Designing a minibinder against a gammaproteobacterial methyltransferase domain

The target, a methyltransferase small domain-containing protein from Gammaproteobacteria: MFGAGRIDAGSAMLAACMPAFFAGFDRAPRSLLDLGCGYGYLSVCAGGFGFERIVATDNCAAAIEACKKNAATSGLPIEVIADDCAGSIRDPFDVVLCNPPFHRGFKADSRLGLRFLQTAANRLKPHGQALFVVNQFIPLEKLAASYFESLEVIARDPSFKLMTLSRPRLRY

The starting binder, 66 residues long: QIYIDSSGSPEERFREQMKQIIKVAKELKLSPRFLRRALRRMLKWATEEAVFARDLFKAIKKFAKQ

Co-folded model of the target and the binder:
């Protein structure tokens, strides 16, 4: 992850896509979960789009403390919840945003990424959509197929790809 | 309305949203399939909100030529 004064390039790419991503909904989305929110950059960016509810969650105490400070400074009503993969958050959302931690100093561990994918599928309304940003070499298309019926790469650069995930399977 | 901090008429808000989406499409090199779907949803919204259809077609034509 990155410090408070610097924005992760993947998160910046995701945030830049927000106007186009939200425009694709049949009705303006009203609820958003920022899954693995870090310092809260995506939640703050999303705050300009008229959501009735924004929940930012992470299991890292330092990230949560920074996220609470950034949410307070923004003046936006962002609910910041310390939780392990949104375990205590039961209500479904129109939108899930995620920049999952696939590379924390060891070989890629698909188990952690699968937890984020499963959580996103379980926390989406049936017509909701998730927007994920991952490094180009992460095979998210293959990993996500067990949890979502529709997957689309909507943008990529040399380092990152943005993917929409929809029609959650909800079987698991 | 997807773009909440825009004041002004529905037509002006739609026009501003179109400009922003075109800017994003160029900066991120959005897939054409995704962009077409987003624009189609905006067209449906404009029709349902009685936004002036003439301006919508002009904006789409400009985008298609780039």
């Amino acid at each position: 992850m990155f410090g408070a004064g610097r924005i992760d390039a993947g998160s910046a790419m995701l945030a830049a896509c927000m106007p186009a991503f939200f425009a694709g909904f049949d009705r303006a989305p009203r609820s958003l979960l920022d899954l693995g929110c870090g310092y809260g950059y995506l939640s703050v960016c999303a705050g300009g789009f008229g959501f009735e509810r924004i929940v930012a969650t992470d299991n890292c105490a330092a990230a949560i403390e920074a996220c609470k400070k950034n949410a307070a400074t923004s003046g936006l009503p962002i609910e910041v919840i310390a939780d392990d993969c949104a375990g205590s958050i039961r209500d479904p959302f129109d939108v899930v945003l995620c920049n999952p931690p696939f590379h924390r100093g060891f070989k890629a561990d698909s188990r952690l990424g699968l937890r984020f994918l499963q959580t996103a599928a379980n926390r989406l309304k049936p017509h909701g959509q998730a927007l994920f940003v991952v490094n180009q070499f992460i095979p998210l298309e293959k990993l996500a197929a067990s949890y979502f019926e529709s997957l689309e790469v909507i943008a990529r650069d040399p380092s990152f790809k943005l993917m929409t995930l929809s029609r959650p399977r909800l079987r698991y | 309305q997807i773009y909440i901090d825009s004041s002004g008429s529905p037509e002006e808000r739609f026009r501003e949203q179109m400009k922003q989406i075109i800017k994003v499409a160029k900066e991120l090199k959005l897939s054409p399939r995704f962009l077409r779907r987003a624009l189609r949803r905006m067209l449906k919204w404009a029709t349902e909100e009685a936004v002036f259809a003439r301006d919508l077609f002009k904006a789409i034509k400009k985008f298609a030529k780039q």

The site includes a largely nonpolar helical stretch of the target from Ala12 to Gly24, a patch around Phe49, and a strand from Glu152 to Arg156. The binder meets it with two helices and adjoining loops. All structures and effects here come from a prediction model and may not reflect real binding. Every mutation is in the binder, and each variant is compared with the parent, the best design so far.

What follows from changing glutamine 17 to asparagine, at a first-helix position that only grazes target Ala23?

Prediction: The mutation is expected to hurt badly, leaving no reliable binding pose. Asparagine is shorter and less suited to helices, which may matter more than that faint contact.

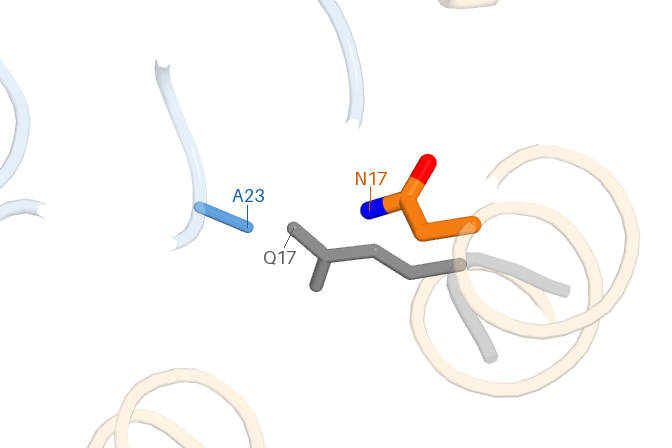
Glutamine 17 to asparagine near target Ala23, with the old side chain gray, the new one orange and the target blue. Throughout, dashed lines are the polar contacts of just the one model drawn; the text goes by what most predictions agree on, which may be fewer bonds.

How do leucine 28 to tyrosine, serine 31 to lysine, proline 32 to lysine and arginine 41 to glycine fare together? Leu28 rests on target Ala16 and Cys17, Ser31 makes a backbone hydrogen bond with target Ile154, Pro32 has no steady partner, and Arg41 forms a salt bridge with target Asp26.

Prediction: The modelled interface improves, and this variant becomes the parent. Tyr28 reaches target Met13, Lys31 keeps the backbone bond, and Gly41 gives up the salt bridge. Binder Asp5 and Gln17 gain hydrogen bonds to the backbone of target Gly48 and Pro19, respectively. No single mutation can take the credit.

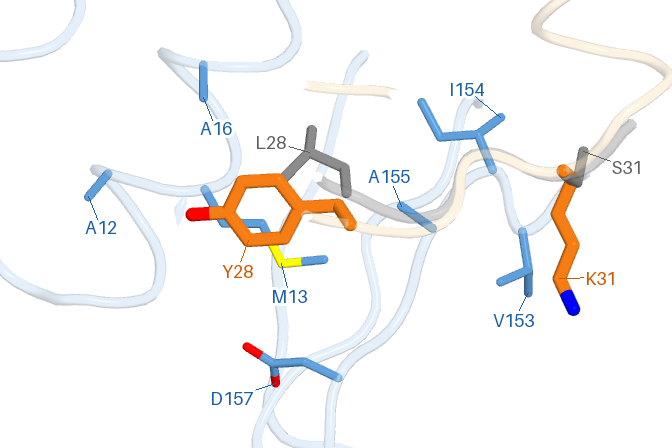
Leucine 28 to tyrosine and serine 31 to lysine, with target Met13, Ala16 and Ile154.

What about alanine 38 to glycine, where the second helix sits against target Ala20?

Prediction: The predicted effect is strongly negative, and the binder finds no dependable placement. Glycine removes the contacting methyl group and probably loosens the helix.

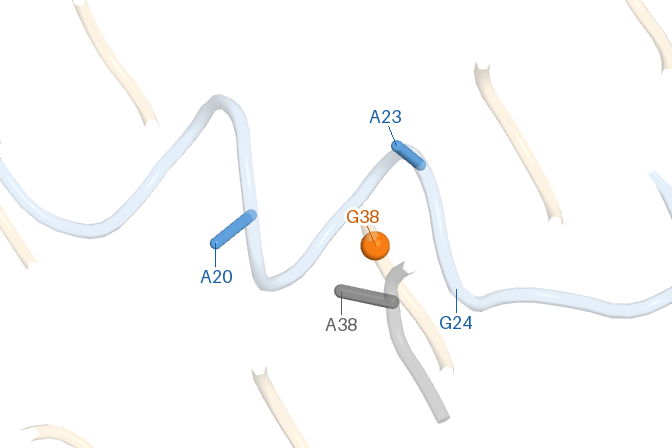
Alanine 38 to glycine, with target Ala20, Ala23 and Gly24.

What comes of tyrosine 3 to phenylalanine, leucine 30 to phenylalanine, arginine 37 to methionine and methionine 42 to leucine? Loop residues Tyr3 and Leu30 skim the target, Arg37 forms a salt bridge with its Glu152, and Met42 lies on its Ala23.

Prediction: The set is predicted to be harmless but no better, so the parent stays. Phe3 settles against target Phe22, Ala28 and Phe49, and Phe30 against target Cys17, Ala20 and Ala155. These gains may offset the lost salt bridge and reduced packing at binder positions 2, 4 and 42.

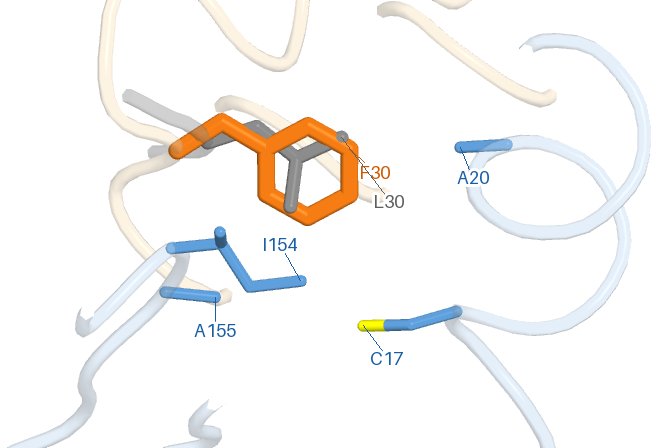
Leucine 30 to phenylalanine, with target Cys17, Ala20, Ile154 and Ala155.

Next come glutamine 1 to methionine, phenylalanine 34 to leucine, arginine 37 to glutamate and methionine 42 to glutamine. Gln1 brushes the target, Phe34 nestles among its Ala20, Phe21 and Ile154, and Arg37 and Met42 meet its Glu152 and Ala23. What results?

Prediction: The modelled interface deteriorates sharply, with no trustworthy pose. Repulsion between Glu37 and target Glu152 is one possible cause among several.

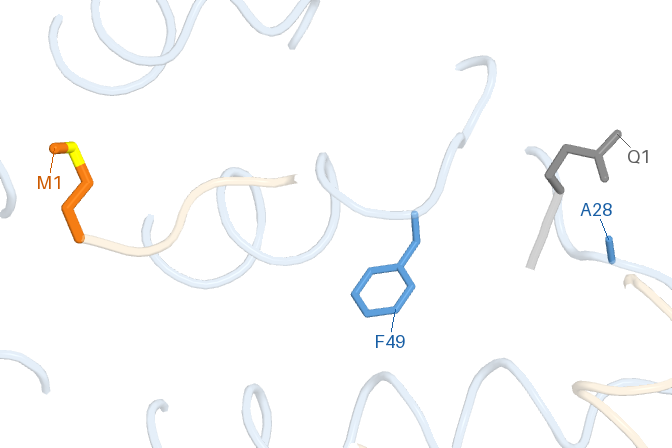
Glutamine 1 to methionine, laid onto the parent's pose near target Ala28 and Phe49.

How does lysine 44 to glutamate fare, given that the lysine hydrogen-bonds to the backbone of target Asp26?

Prediction: It is expected to hurt greatly. Glu44 finds no lasting partner, while binder Gln17 and Arg37 lose their polar links to target Pro19 and Glu152. Glutamate cannot donate the lysine's hydrogen bond, and target Asp26 probably repels it.

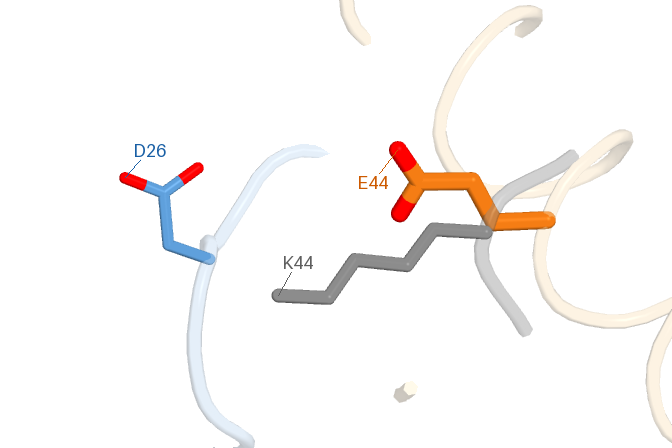
Lysine 44 to glutamate near target Asp26.

Consider isoleucine 4 to glutamate, aspartate 5 to glutamate, glutamate 11 to aspartate and glutamine 17 to isoleucine. Ile4 leans on target Phe49, Asp5 and Gln17 bond to the target's backbone, and Glu11 makes no steady contact. What is the effect?

Prediction: The combination is predicted to be harmful. Glu4 takes over the backbone bond to target Gly48 but leaves Phe49, and Ile17 loses hold of target Pro19. Either loss could contribute.

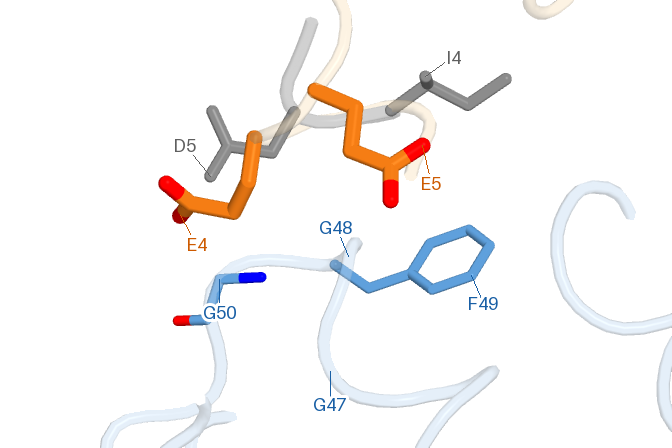
Isoleucine 4 to glutamate and aspartate 5 to glutamate near target Gly48 and Phe49, with the parent laid onto the new pose.

What does isoleucine 2 to leucine do, at a loop position touching target Phe22, Ala23, Ala28 and Pro29?

Prediction: The predicted effect is neutral, and the parent is kept. Leu2 still meets target Phe22 and Ala28, so similar nonpolar bulk seems to suffice.

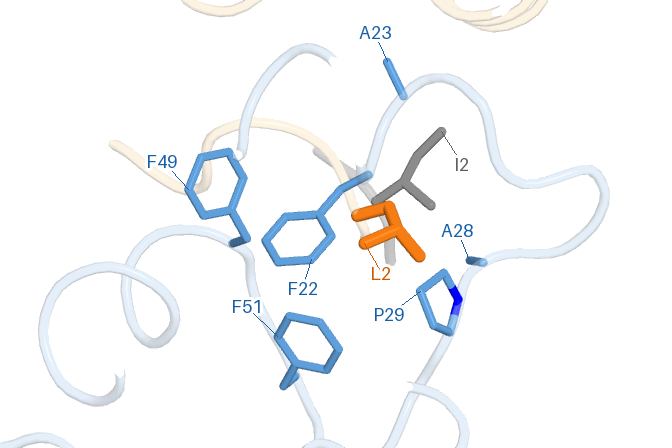
Isoleucine 2 to leucine, with target Phe22, Ala23, Ala28 and Pro29.

What of isoleucine 21 to threonine, lysine 31 to valine, arginine 33 to aspartate and phenylalanine 34 to methionine? Ile21 covers target Pro19 and Ala20, Lys31 and Phe34 both contact target Ile154, and Arg33 grazes target Glu152.

Prediction: These mutations are expected to hurt severely, and no convincing pose emerges. Weaker nonpolar packing or an acid near target Glu152 could be responsible, but the causes cannot be separated.

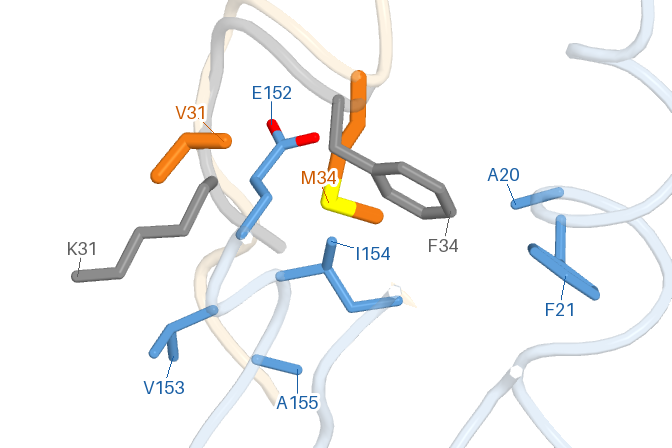
Phenylalanine 34 to methionine and lysine 31 to valine, laid onto the parent's pose by target Phe21 and Ile154.

How does a variant with isoleucine 2 to valine, valine 24 to isoleucine, lysine 31 to glutamate and methionine 42 to leucine compare? Ile2 and Met42 touch target Ala23, Val24 sits on target Ala16 and Cys17, and Lys31 bonds to target Ile154.

Prediction: The modelled interface deteriorates. Ile24 and Glu31 keep their predecessors' contacts, but Val2 loses steady contact and Leu42 only brushes target Ala23. Thinner packing there may be part of the cost.

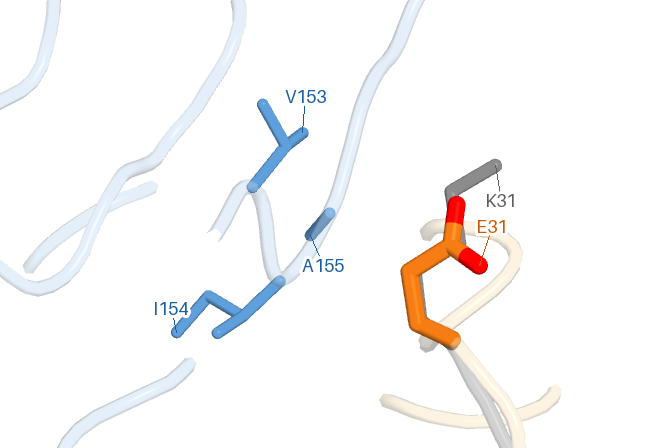
Lysine 31 to glutamate beside target Val153, Ile154 and Ala155.

What happens with phenylalanine 34 to isoleucine, where the ring contacts target Ala20, Phe21 and Ile154?

Prediction: The mutation is predicted to be harmless, without displacing the parent. Ile34 retains only target Ile154, and binder Arg37 loses its salt bridge. A new backbone bond from binder Tyr28 to target Arg156 may help compensate.

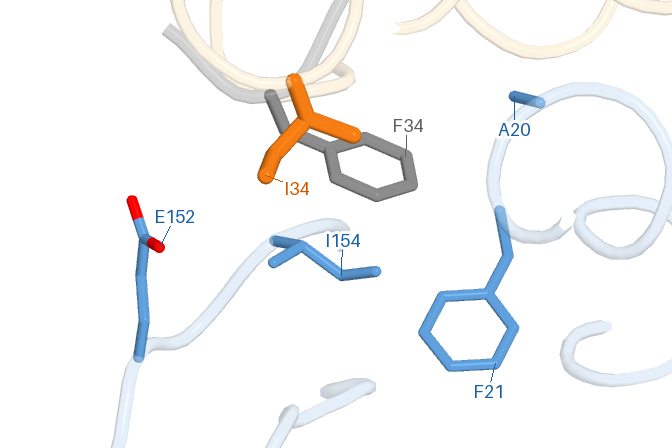
Phenylalanine 34 to isoleucine, with target Ala20, Phe21, Glu152 and Ile154.

And valine 24 to alanine, where the first helix presses on target Ala16 and Cys17?

Prediction: This is expected to help, and the variant becomes the parent. Ala24 hardly reaches those residues, but binder Tyr28 now lies against target Ala16. The smaller side chain plausibly makes room, and alanine also favors helices.

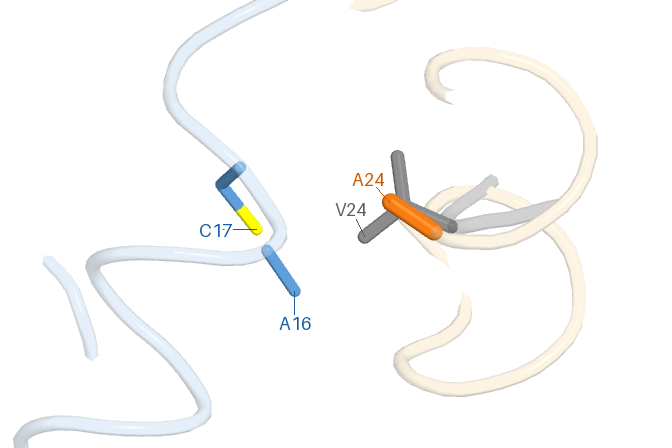
Valine 24 to alanine, facing target Ala16 and Cys17.

What follows from serine 6 to glycine, leucine 30 to isoleucine, phenylalanine 34 to threonine and alanine 38 to glutamine? Ser6 has no steady partner, Leu30 skims the target, and Phe34 and Ala38 both rest on its Ala20.

Prediction: The predicted effect is heavily negative, with no reliable pose. Threonine may underfill the ring's space and glutamine may crowd target Ala20, though neither is tested alone.

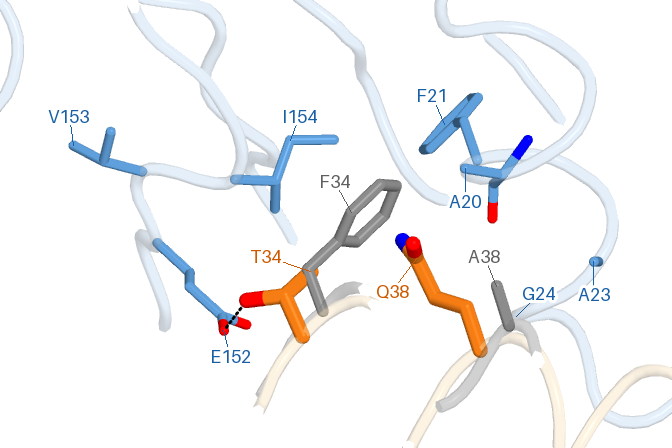
Phenylalanine 34 to threonine and alanine 38 to glutamine, with target Ala20, Phe21 and Ile154.

What does leucine 30 to asparagine do, in the loop that lightly touches target Cys17, Ala20, Ile154 and Ala155?

Prediction: It is predicted to be very harmful, leaving the binder's placement uncertain. Since phenylalanine is tolerated in an earlier combination, nonpolar character probably matters here, perhaps for the binder's own fold.

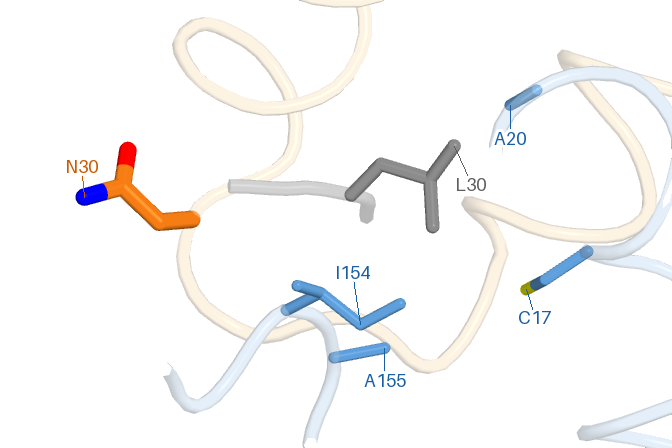
Leucine 30 to asparagine, laid onto the parent's pose near target Cys17, Ala20, Ile154 and Ala155.

How about methionine 42 to isoleucine, at the second-helix position lying on target Ala23?

Prediction: The mutation is expected to hurt. Ile42 still meets target Ala23, so the contacts do not explain why. Branching close to the backbone may suit this helix less well.

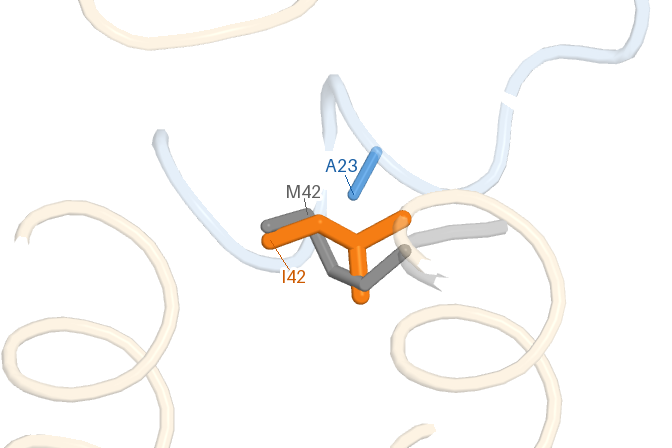
Methionine 42 to isoleucine beside target Ala23.

What comes of arginine 33 to serine, where the arginine only grazes target Glu152?

Prediction: The modelled interface is about as good as before, and the parent stands. Ser33 hydrogen-bonds to target Glu152, and binder Lys31 gains a salt bridge to it. Polar links here seem to add little.

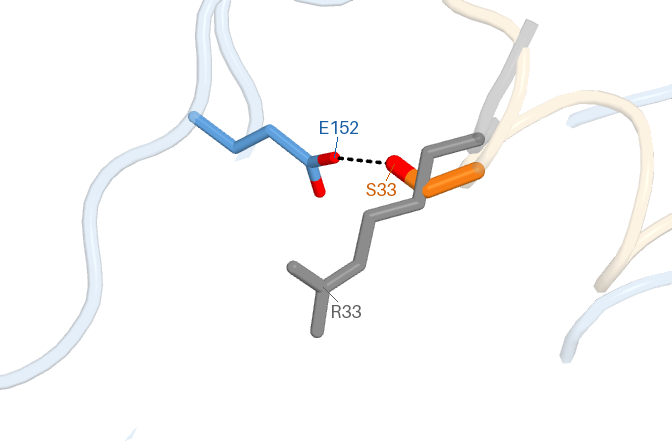
Arginine 33 to serine beside target Glu152.

What does phenylalanine 34 to tyrosine do among target Ala20, Phe21 and Ile154?

Prediction: The predicted effect is negative. Tyr34 trades target Ala20 for Thr164, and although binder Tyr28 gains a backbone bond to target Arg156, binder Lys31 comes near that like charge. The hydroxyl may fit poorly in a spot that accepts nonpolar isoleucine.

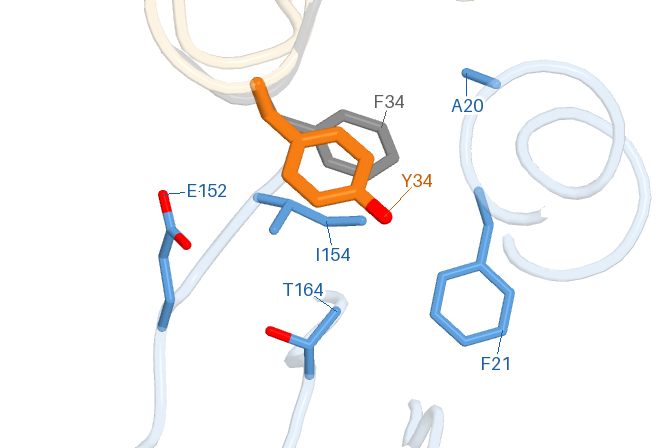
Phenylalanine 34 to tyrosine, with target Ala20, Phe21, Ile154 and Thr164.

The best design carries leucine 28 to tyrosine, serine 31 to lysine, proline 32 to lysine, arginine 41 to glycine and valine 24 to alanine. Its interface is modelled with confidence and predicted to be far better than the starting one.

Its sequence: QIYIDSSGSPEERFREQMKQIIKAAKEYKLKKRFLRRALRGMLKWATEEAVFARDLFKAIKKFAKQ

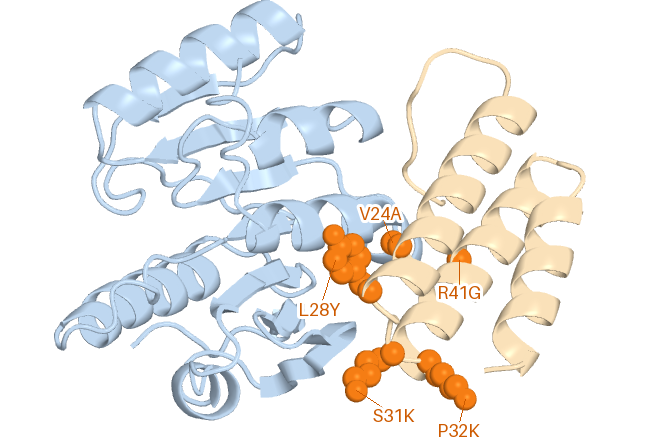
The final complex, with the target pale blue, the binder pale orange and side chains that differ from the start as orange spheres.

Against this target, the predictions favor nonpolar cover for the helical stretch. Binder Ile21, Phe34 and Ala38 surround target Ala20, Met42 lies on target Ala23, and Tyr28 reaches target Met13 and Ala16. Position 24 does best with small alanine, position 34 accepts phenylalanine or isoleucine, and positions 2 and 30 appear to suit sizeable nonpolar side chains.

The favored polar features are Gln17 bonding to target Pro19, the backbone bond from position 31 to target Ile154, and lysine at 44. Salt bridges to target Glu152 appear replaceable. The predictions argue against asparagine at 17 or 30, tyrosine at 34, glycine at 38, isoleucine at 42 and glutamate at 44.